# Editing a nanobody against an acyl-CoA thioesterase

The starting design was a nanobody modelled against the edge and face of a group of strands in an acyl-CoA thioesterase from Alteromonadaceae, with all three CDRs making contact. Every verdict on binding comes from a prediction of the interface, and the structures too were computed rather than measured.

Target sequence: MKRVALNYNIPFFDVDSYRVVWHGNYPKYLEMSRCALLNDIGCPYGVMEEHGFFFPIVDLQVKYVKPLVFEQKIIIESYLVEWKNRLKINYVIRDQQSGDICTKAKSTQFAVAMAERITQYEMPAFVVDAVNAWMKKDD

Starting nanobody: QVQLQESGGGLVQPGGSLRLSCAASGSDVSMYELGWYRQPPGKQREWVATIVNPSYIRYADSVKGRFAISRDNAKNTVYLQMNDLKPEDTAVYYCNADYDFYESWGQGTQVTVSS

The two are predicted to dock like this:
Amino acid sequence: MKRVALNYNIPFFDVDSYRVVWHGNYPKYLEMSRCALLNDIGCPYGVMEEHGFFFPIVDLQVKYVKPLVFEQKIIIESYLVEWKNRLKINYVIRDQQSGDICTKAKSTQFAVAMAERITQYEMPAFVVDAVNAWMKKDD
Amino acid sequence: QVQLQESGGGLVQPGGSLRLSCAASGSDVSMYELGWYRQPPGKQREWVATIVNPSYIRYADSVKGRFAISRDNAKNTVYLQMNDLKPEDTAVYYCNADYDFYESWGQGTQVTVSS
Repeated sequence: MKRVALNYNIPFFDVDSYRVVWHGNYPKYLEMSRCALLNDIGCPYGVMEEHGFFFPIVDLQVKYVKPLVFEQKIIIESYLVEWKNRLKINYVIRDQQSGDICTKAKSTQFAVAMAERITQYEMPAFVVDAVNAWMKKDD
Repeated sequence: QVQLQESGGGLVQPGGSLRLSCAASGSDVSMYELGWYRQPPGKQREWVATIVNPSYIRYADSVKGRFAISRDNAKNTVYLQMNDLKPEDTAVYYCNADYDFYESWGQGTQVTVSS
């Protein structure tokens, strides 16, 4: 499965007084990688809005395997698991030097038609088509 | 439910080569990231290499240029080609498979580099 990966150095703003990343910052890391993934696919949130949809996160799970600390160099990875009915994305945060997996996560998003504010049972065709084209590009 | 079994370890002289194999069973591992770790005598287990797909392969600095990880999804198997072996490469080598919230480890295979 294709992965998008971002390098990130843990800044002072992300840590508490013990120099450990406050757990509330993890959704931000996941969102940065998710935005990069959607951009690589050709469906960034701006394009989704232009088609008349928004994609709220309705489920987010985070497994904290090892703490992240100030100045740690990390890799934030994301990849698609499902894009037919829901947009399901898995995430891995790993230490860049040791290769250790520090965090695992997964998110689920629905498509919601903006005008009607109605949840769609299936992903809009423009999303499915973009993902299929994106998958074929690296075959 | 993935089960992993390493093979190919042994005794080798410095400068020699070995090829490790890890056969997976119980589930198809094509979606898994696969990796090799090692535990030198009296030390903590350390990362050696990871393969997710042909475009995402990473190595520890200590083995870069000497080791090559590869996978064969049709055989449900991951390999570690170890060249230019050094005494510090002596360790028990473990195969790892990781996907979603699941992780599996093999039992390990001993590699000893000694004259």

Residues are numbered sequentially along each chain, not by an antibody scheme. CDR1 and CDR2 lay by the target's N-terminus, around Met1 and Arg3, and CDR2 also reached Ile75 and Glu77. CDR3 extended across target Tyr79 and Asn90 to Lys63, Lys104 and Lys106, while framework Trp47 rested on the target loop at Ser98 and Gly99.

## Trial 1

The first edits were Val52 to Ile in CDR2 and Phe101 to Trp in CDR3. The valine had packed on target Arg3, and the phenylalanine on Gln61, Lys63 and Lys104 through Lys106. Predicted affinity was far lower, and the model could not place the nanobody with confidence. Both edits added bulk while staying hydrophobic, but the contacts offered no explanation. The starting design remained the running best.

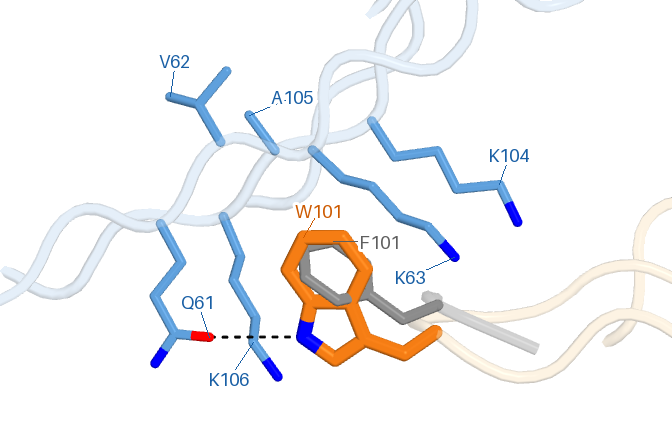
Phe101 to Trp near target Gln61, Lys63, Lys104 and Lys106, with the old side chain gray, the new one orange and target residues blue. Each close-up shows one of several predicted models, with close polar atoms joined by dashes; only those that persist from model to model count as bonds in the text.

## Trial 2

Asp98 to Glu lengthened a CDR3 side chain that touched target Ile101 and formed a salt bridge with Lys104. Phe101 to Ser removed the ring from the lysine patch. Computed binding fell steeply, with no reliable pose, and neither edit was kept. Serine probably could not cover the lysines' hydrocarbon stems, though the longer acid may also have contributed.

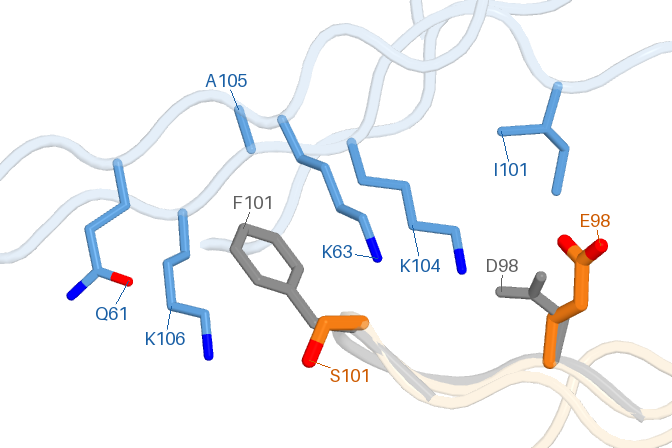
Phe101 to Ser and Asp98 to Glu, laid onto the earlier pose, with target Lys63, Ile101, Lys104 and Lys106.

## Trial 3

Glu33 to Ala in CDR1 was paired with Phe101 to Trp, again on the lysine patch. The glutamate had made salt bridges to target Arg3 and Arg94, but sat close to the like charge of Glu77. This pair was expected to enhance affinity and became the running best.

Ala33 only grazed the arginines, while Trp101 kept the phenylalanine's partners. Binder Asp98 gained a backbone hydrogen bond to Arg3 and Tyr37 one to the Gly99 backbone, although Asn53 lost its bond to Met1. Relieving repulsion from Glu77 may have outweighed the lost salt bridges. Since tryptophan also appeared in trial 1, its effect seemed to depend on the accompanying edit.

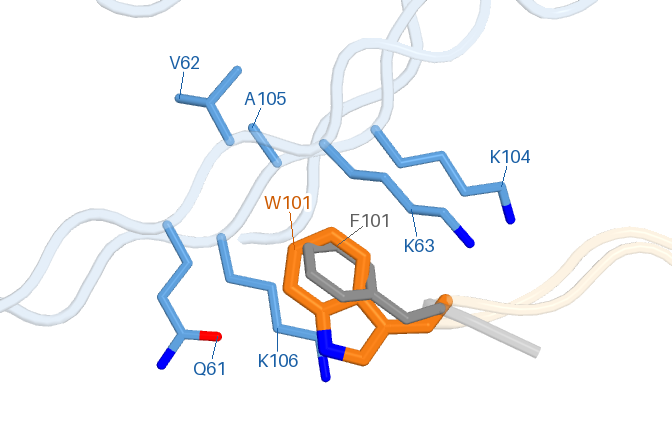
Phe101 to Trp against target Gln61, Lys63 and Lys104 through Lys106.

## Trial 4

This trial combined Tyr32 to Ser, Val52 to Ile and Arg58 to Ile. Tyr32 had brushed target Arg3, and Val52 had packed on it. Arg58 had lain against Ile75 and Gln96, hydrogen bonding to the latter's backbone. Computed binding went up, and all three edits were carried forward.

The pose shifted. Ile52 now spanned Arg3, Ile75 and Glu77, Ile58 stayed on Ile75, and Ser32 remained marginal. Binder Met31 left Met1 for Trp134 and Met135 and bonded to Arg3 through its backbone, while the Tyr37–Gly99 and Tyr56–Glu77 hydrogen bonds disappeared. Two branched hydrocarbon side chains plausibly suited Ile75, though no single edit could be credited. Ile52 and Trp101, unfavorable together in trial 1, were tolerated in this setting.

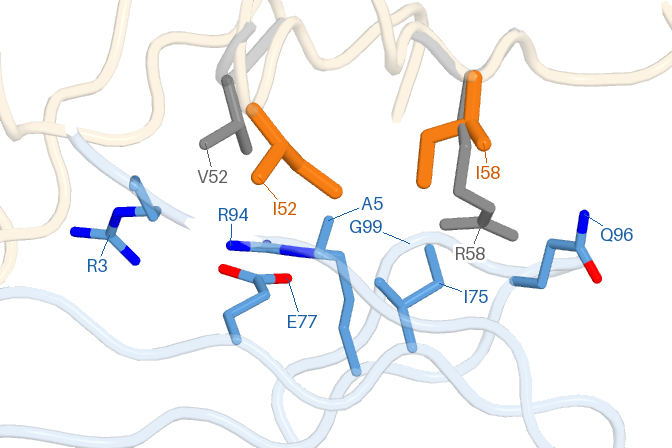
Val52 to Ile and Arg58 to Ile near target Arg3, Ile75, Glu77 and Gln96, with the old binder laid onto the new pose.

## Trial 5

Ile52 to Glu and Asn53 to Asp put two acids into CDR2. Ile52 had covered target Arg3, Ile75 and Glu77, while Asn53 touched Met1 and hydrogen bonded to the Arg3 backbone. The pair was predicted to diminish binding severely, leaving no trustworthy pose, and was dropped. Glutamate would have brought negative charge beside Glu77, and aspartate lacks asparagine's side-chain hydrogen bond donor.

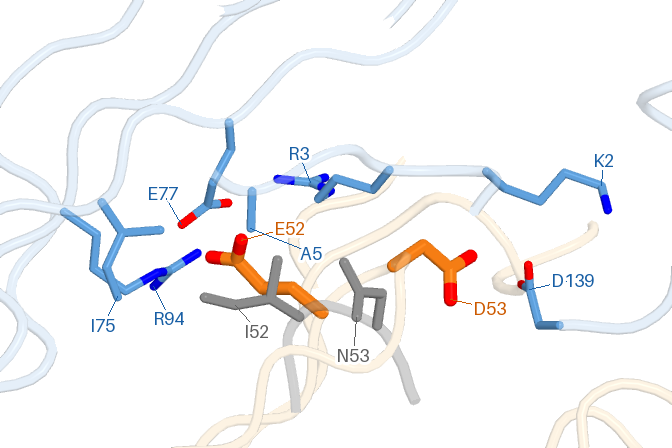
Ile52 to Glu and Asn53 to Asp, laid onto the earlier pose, near target Arg3, Ile75 and Glu77.

## Trial 6

Ile58 to Arg restored the original residue over target Ile75. Asp98 to Arg reversed a charge that lay near Ile101 and Glu77 and now paired with Arg3, which its backbone also bonded. Predicted affinity dropped sharply and the placement became uncertain, so the running best stood. Arginine at 58 had been compatible with earlier poses, making repulsion between binder Arg98 and target Arg3 the likelier cause.

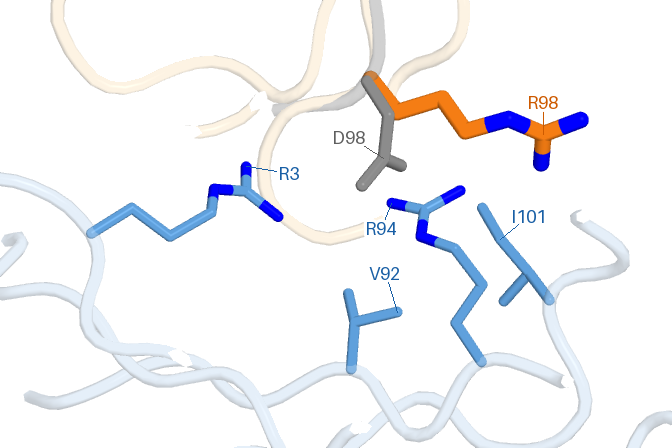
Asp98 to Arg, laid onto the earlier pose, beside target Arg3, Arg94 and Ile101.

## Trial 7

Asn53 to Leu, Tyr56 to Thr and Asp100 to His came together. Asn53 had bonded to the target's Arg3 backbone, and Tyr56 had packed on Ala5, Asn7 and Ile75, with hydrogen bonds to Asn7 and Gln96. Asp100 had a salt bridge to Lys106, a hydrogen bond to Asn90 and a backbone bond to Tyr79.

The combination was predicted to be strongly deleterious, gave no dependable pose and was set aside. Leucine's side chain cannot hydrogen bond and histidine lacks the negative charge to pair with Lys106, so either could have been responsible.

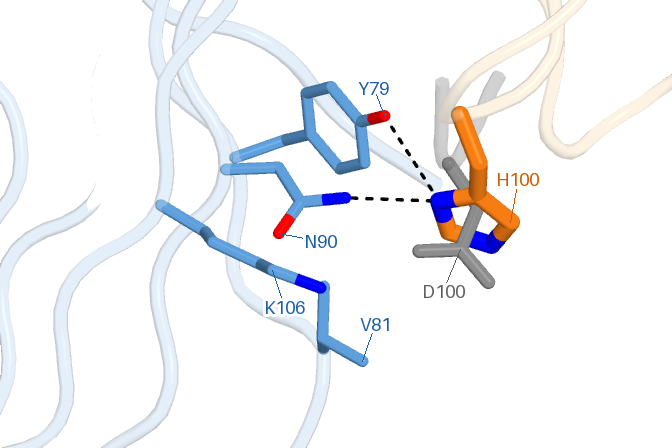
Asp100 to His among target Tyr79, Val81, Asn90 and Lys106.

## Trial 8

Asn53 to Phe replaced the amide at target Met1 and Arg3, and Glu103 to Ile changed a CDR3 residue that scarcely reached Ile101. Computed binding went far down, without a convincing pose, and both edits were discarded. Because Glu103 made so little contact, suspicion fell on trading the hydrogen bond at position 53 for a bulky ring.

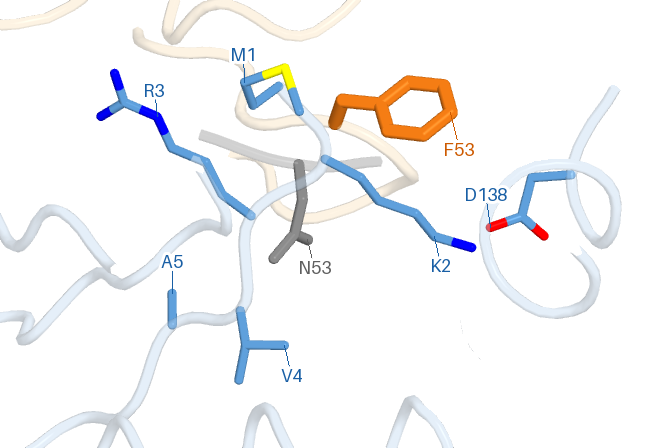
Asn53 to Phe beside target Met1 through Ala5.

## Trial 9

Asn53 to Asp returned, now with Ser55 to Asp. The asparagine had bonded to the target's Arg3 backbone, whereas the serine only skimmed Met1. These edits were expected to reduce affinity greatly, the model settled on no clear pose, and neither was retained. Aspartate nearly matches asparagine in shape, so a missing donor or added charge near target Asp139 seemed more likely than crowding.

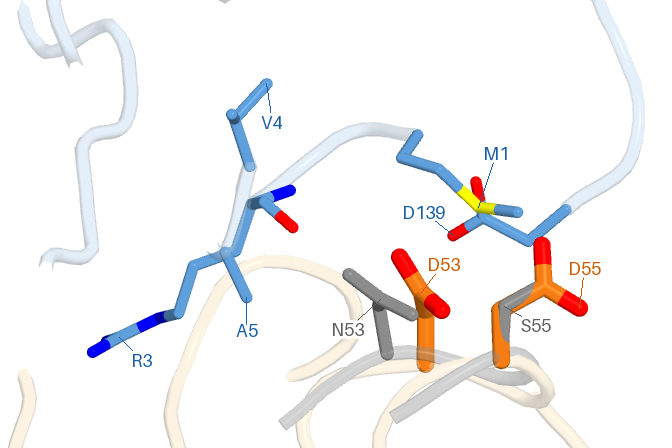
Asn53 to Asp and Ser55 to Asp, laid onto the earlier pose, near target Met1, Arg3 and Asp139.

## Trial 10

Tyr99 to Arg and Asp100 to Gly altered neighbors in CDR3. Tyr99 had packed on target Tyr79, and Asp100 had engaged Tyr79, Asn90 and Lys106. Predicted affinity was lower, so the running best stayed.

Arg99 made a backbone hydrogen bond to Tyr79, but Gly100 had only glancing contacts. Binder Met31 moved from Trp134 and Met135 to Tyr79. Losing both the aromatic packing and the carboxylate's interactions probably accounted for the decline.

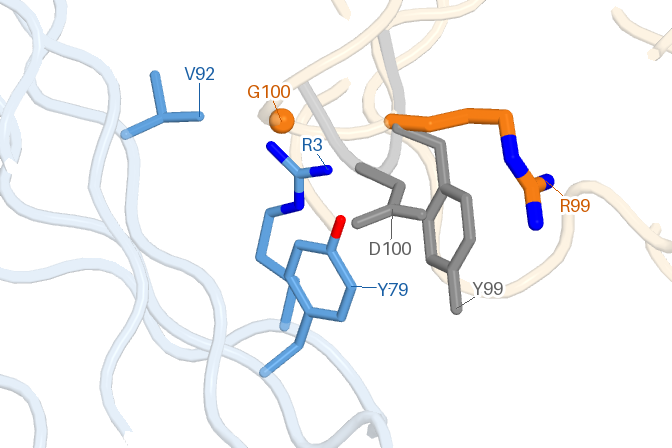
Asp100 to Gly and Tyr99 to Arg near target Arg3, Tyr79 and Val92, with the old binder laid onto the new pose.

## Trial 11

Tyr56 to Thr shortened the side chain that reached target Ala5, Asn7, Ile75 and Gln96. Tyr102 to Gly removed a CDR3 ring with no lasting target contact. The pair was predicted to boost binding and became the running best.

Thr56 kept the packing on Ala5 and Ile75 without the tyrosine's hydrogen bonds, and Gly102 stayed clear of the target. Binder Ile58 gained Gln96, Met31 exchanged Trp134 and Met135 for Met1 and Tyr79, and Asn53 came off Met1. A smaller residue may have let CDR2 settle, or glycine may have eased the CDR3 conformation. The result also suggested that Thr56 alone had not caused the drop in trial 7.

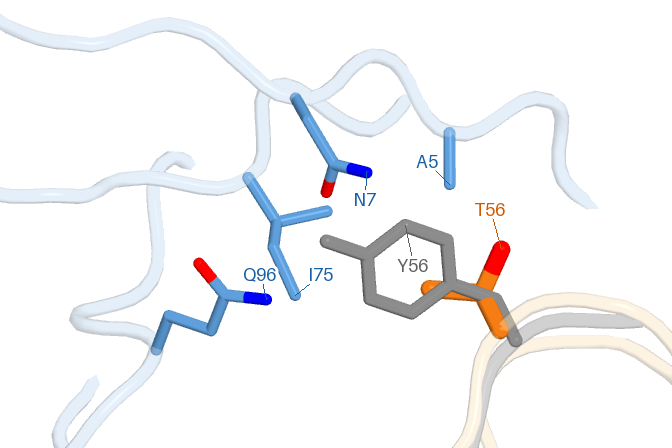
Tyr56 to Thr beside target Ala5, Asn7, Ile75 and Gln96.

## Trial 12

The edits were Ile52 to Lys, Asp98 to Glu and Trp101 to Tyr. Ile52 had packed on target Arg3, Ile75 and Glu77, Asp98 now bridged both Arg3 and Arg94, and Trp101 covered Lys63 and Lys104 through Lys106. Computed binding fell a long way, no pose was credible, and all three were dropped. Lysine would have placed a positive charge by Arg3, though the longer acid or smaller ring could also have mattered.

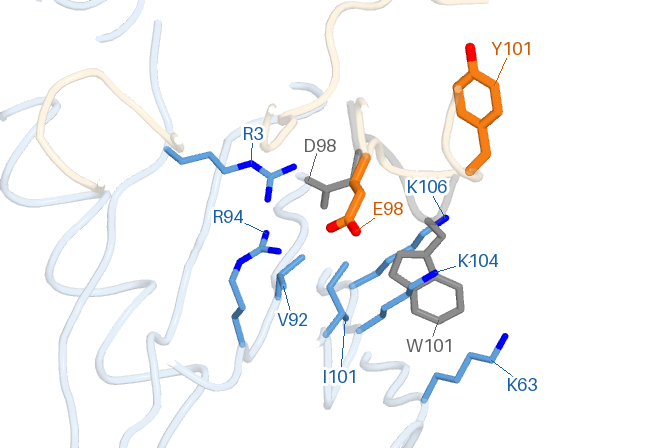
Trp101 to Tyr and Asp98 to Glu, laid onto the earlier pose, with target Arg3, Arg94, Lys63, Lys104 and Lys106.

## Trial 13

Asp98 to Ala removed the acid between target Arg3 and Arg94, and Trp101 to Leu replaced the ring on the lysine patch. Predicted affinity was much lower, and the variant was not kept.

Ala98 barely reached Arg3, and Leu101 made only faint contact with Lys106. Between them, binder Tyr99 lost Tyr79 and Asp100 lost its salt bridge to Lys106. Positions 98 and 101 together appeared to hold the intervening loop against the target.

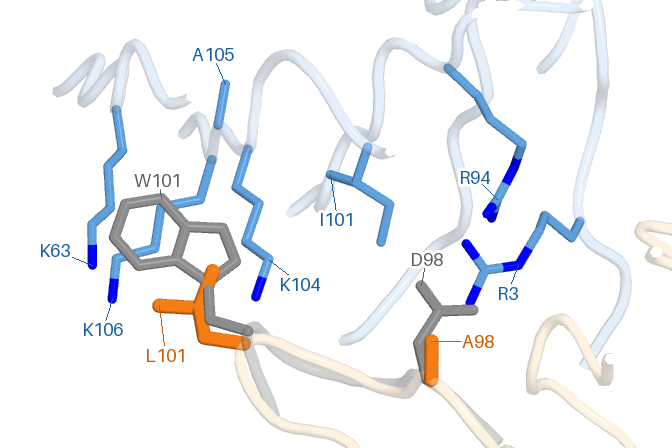
Trp101 to Leu and Asp98 to Ala, with target Arg3, Arg94, Lys63, Lys104 and Lys106.

## Trial 14

Asn53 to Trp changed the residue bonded to the target's Arg3 backbone, while Trp101 to Glu put an acid where the ring had lain on the lysines. The edits were predicted to be highly deleterious, yielded no secure pose and were abandoned. Although glutamate complements lysine in charge, this patch may need a broad ring more. The bulk at position 53 could equally have been the cause.

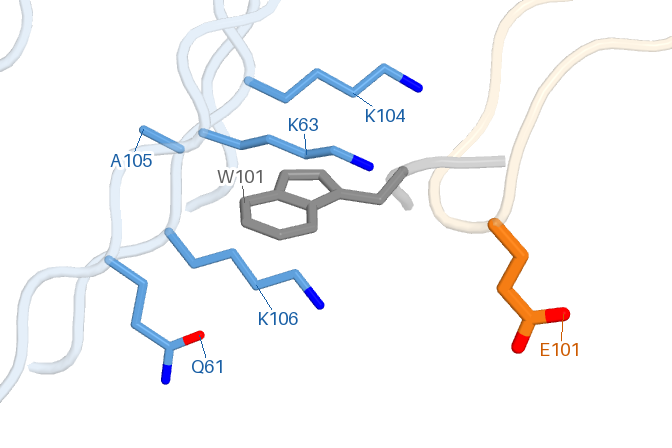
Trp101 to Glu facing target Gln61, Lys63, Lys104 and Lys106.

## Trial 15

Pro54 to Phe changed a CDR2 residue resting on target Asp139, and Asp100 to Leu replaced the partner of Asn90 and Lys106. Computed binding went down, leaving the running best in place.

Phe54 added contact with Met1. Leu100 packed on Asn90 and Lys106 and bonded to Lys104 through its backbone, but the salt bridge was gone. Binder Asp98 also lost its backbone bond to Arg3 and came near Glu77, and Thr56 left Ile75. The extra packing apparently did not repay these losses.

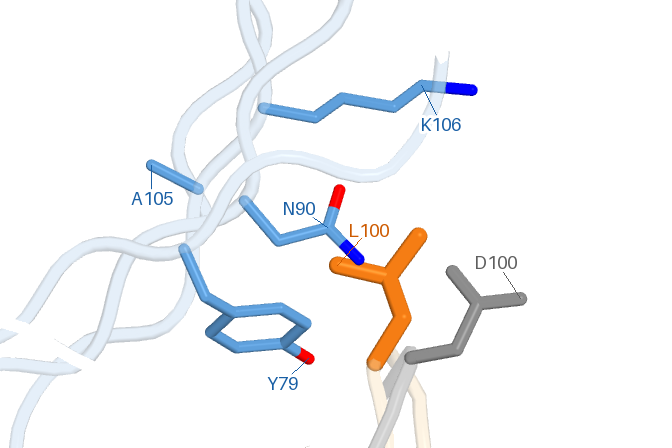
Asp100 to Leu among target Tyr79, Asn90, Ala105 and Lys106.

## Trial 16

Val29 to Ile in CDR1 and Glu103 to Asp in CDR3 changed residues with no persistent target contact. The pair was predicted to be neutral and was not carried forward. Neither new side chain engaged the target, as might be expected of conservative edits outside the interface. Binder Ala33 gained packing on Arg3, while Asp98 lost its salt bridge to Arg94.

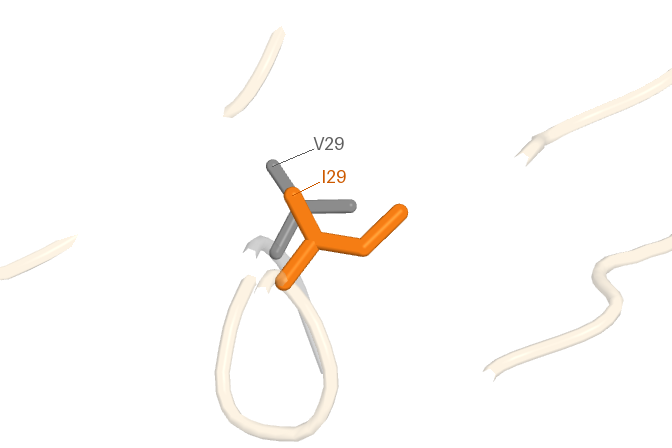
Val29 to Ile, with no target residue close enough to be drawn.

## The resulting design

The best design overall came from trial 11, with a confidently modelled interface and far higher predicted affinity than the start. It carried Tyr32 to Ser, Glu33 to Ala, Val52 to Ile, Tyr56 to Thr, Arg58 to Ile, Phe101 to Trp and Tyr102 to Gly.

Final nanobody: QVQLQESGGGLVQPGGSLRLSCAASGSDVSMSALGWYRQPPGKQREWVATIINPSTIIYADSVKGRFAISRDNAKNTVYLQMNDLKPEDTAVYYCNADYDWGESWGQGTQVTVSS

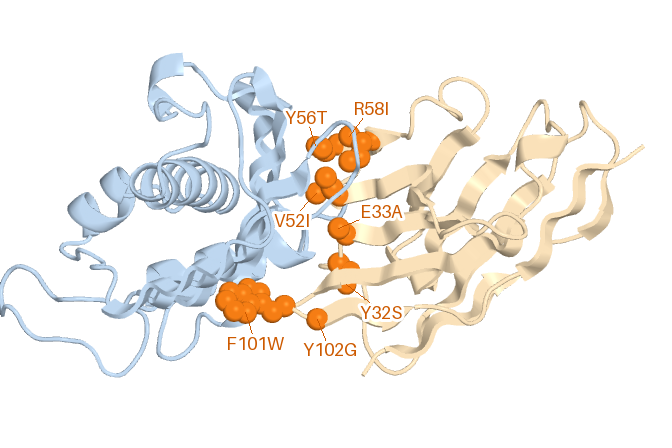
The final complex, with the target pale blue, the binder pale orange and side chains that differ from the start shown as orange spheres.

## What this target wants

In CDR3, the predictions favored Asp98 between target Arg3 and Arg94, Tyr99 on Tyr79, Asp100 at Asn90 and Lys106, and a broad aromatic at 101 across the lysine stems. In CDR2, they favored compact, uncharged, branched side chains at 52, 56 and 58 around target Ile75, with Asn53 bonding to the Arg3 backbone. Binder Met31, Trp47 and Pro54 completed the interface.

The predictions disfavored variants that put a charge at 52, replaced Asn53, Asp98 or Asp100, or removed the ring at 101. They also preferred a design with alanine rather than an acid at 33, near target Glu77. Every edit was made in company, so these preferences remain inferences from combinations.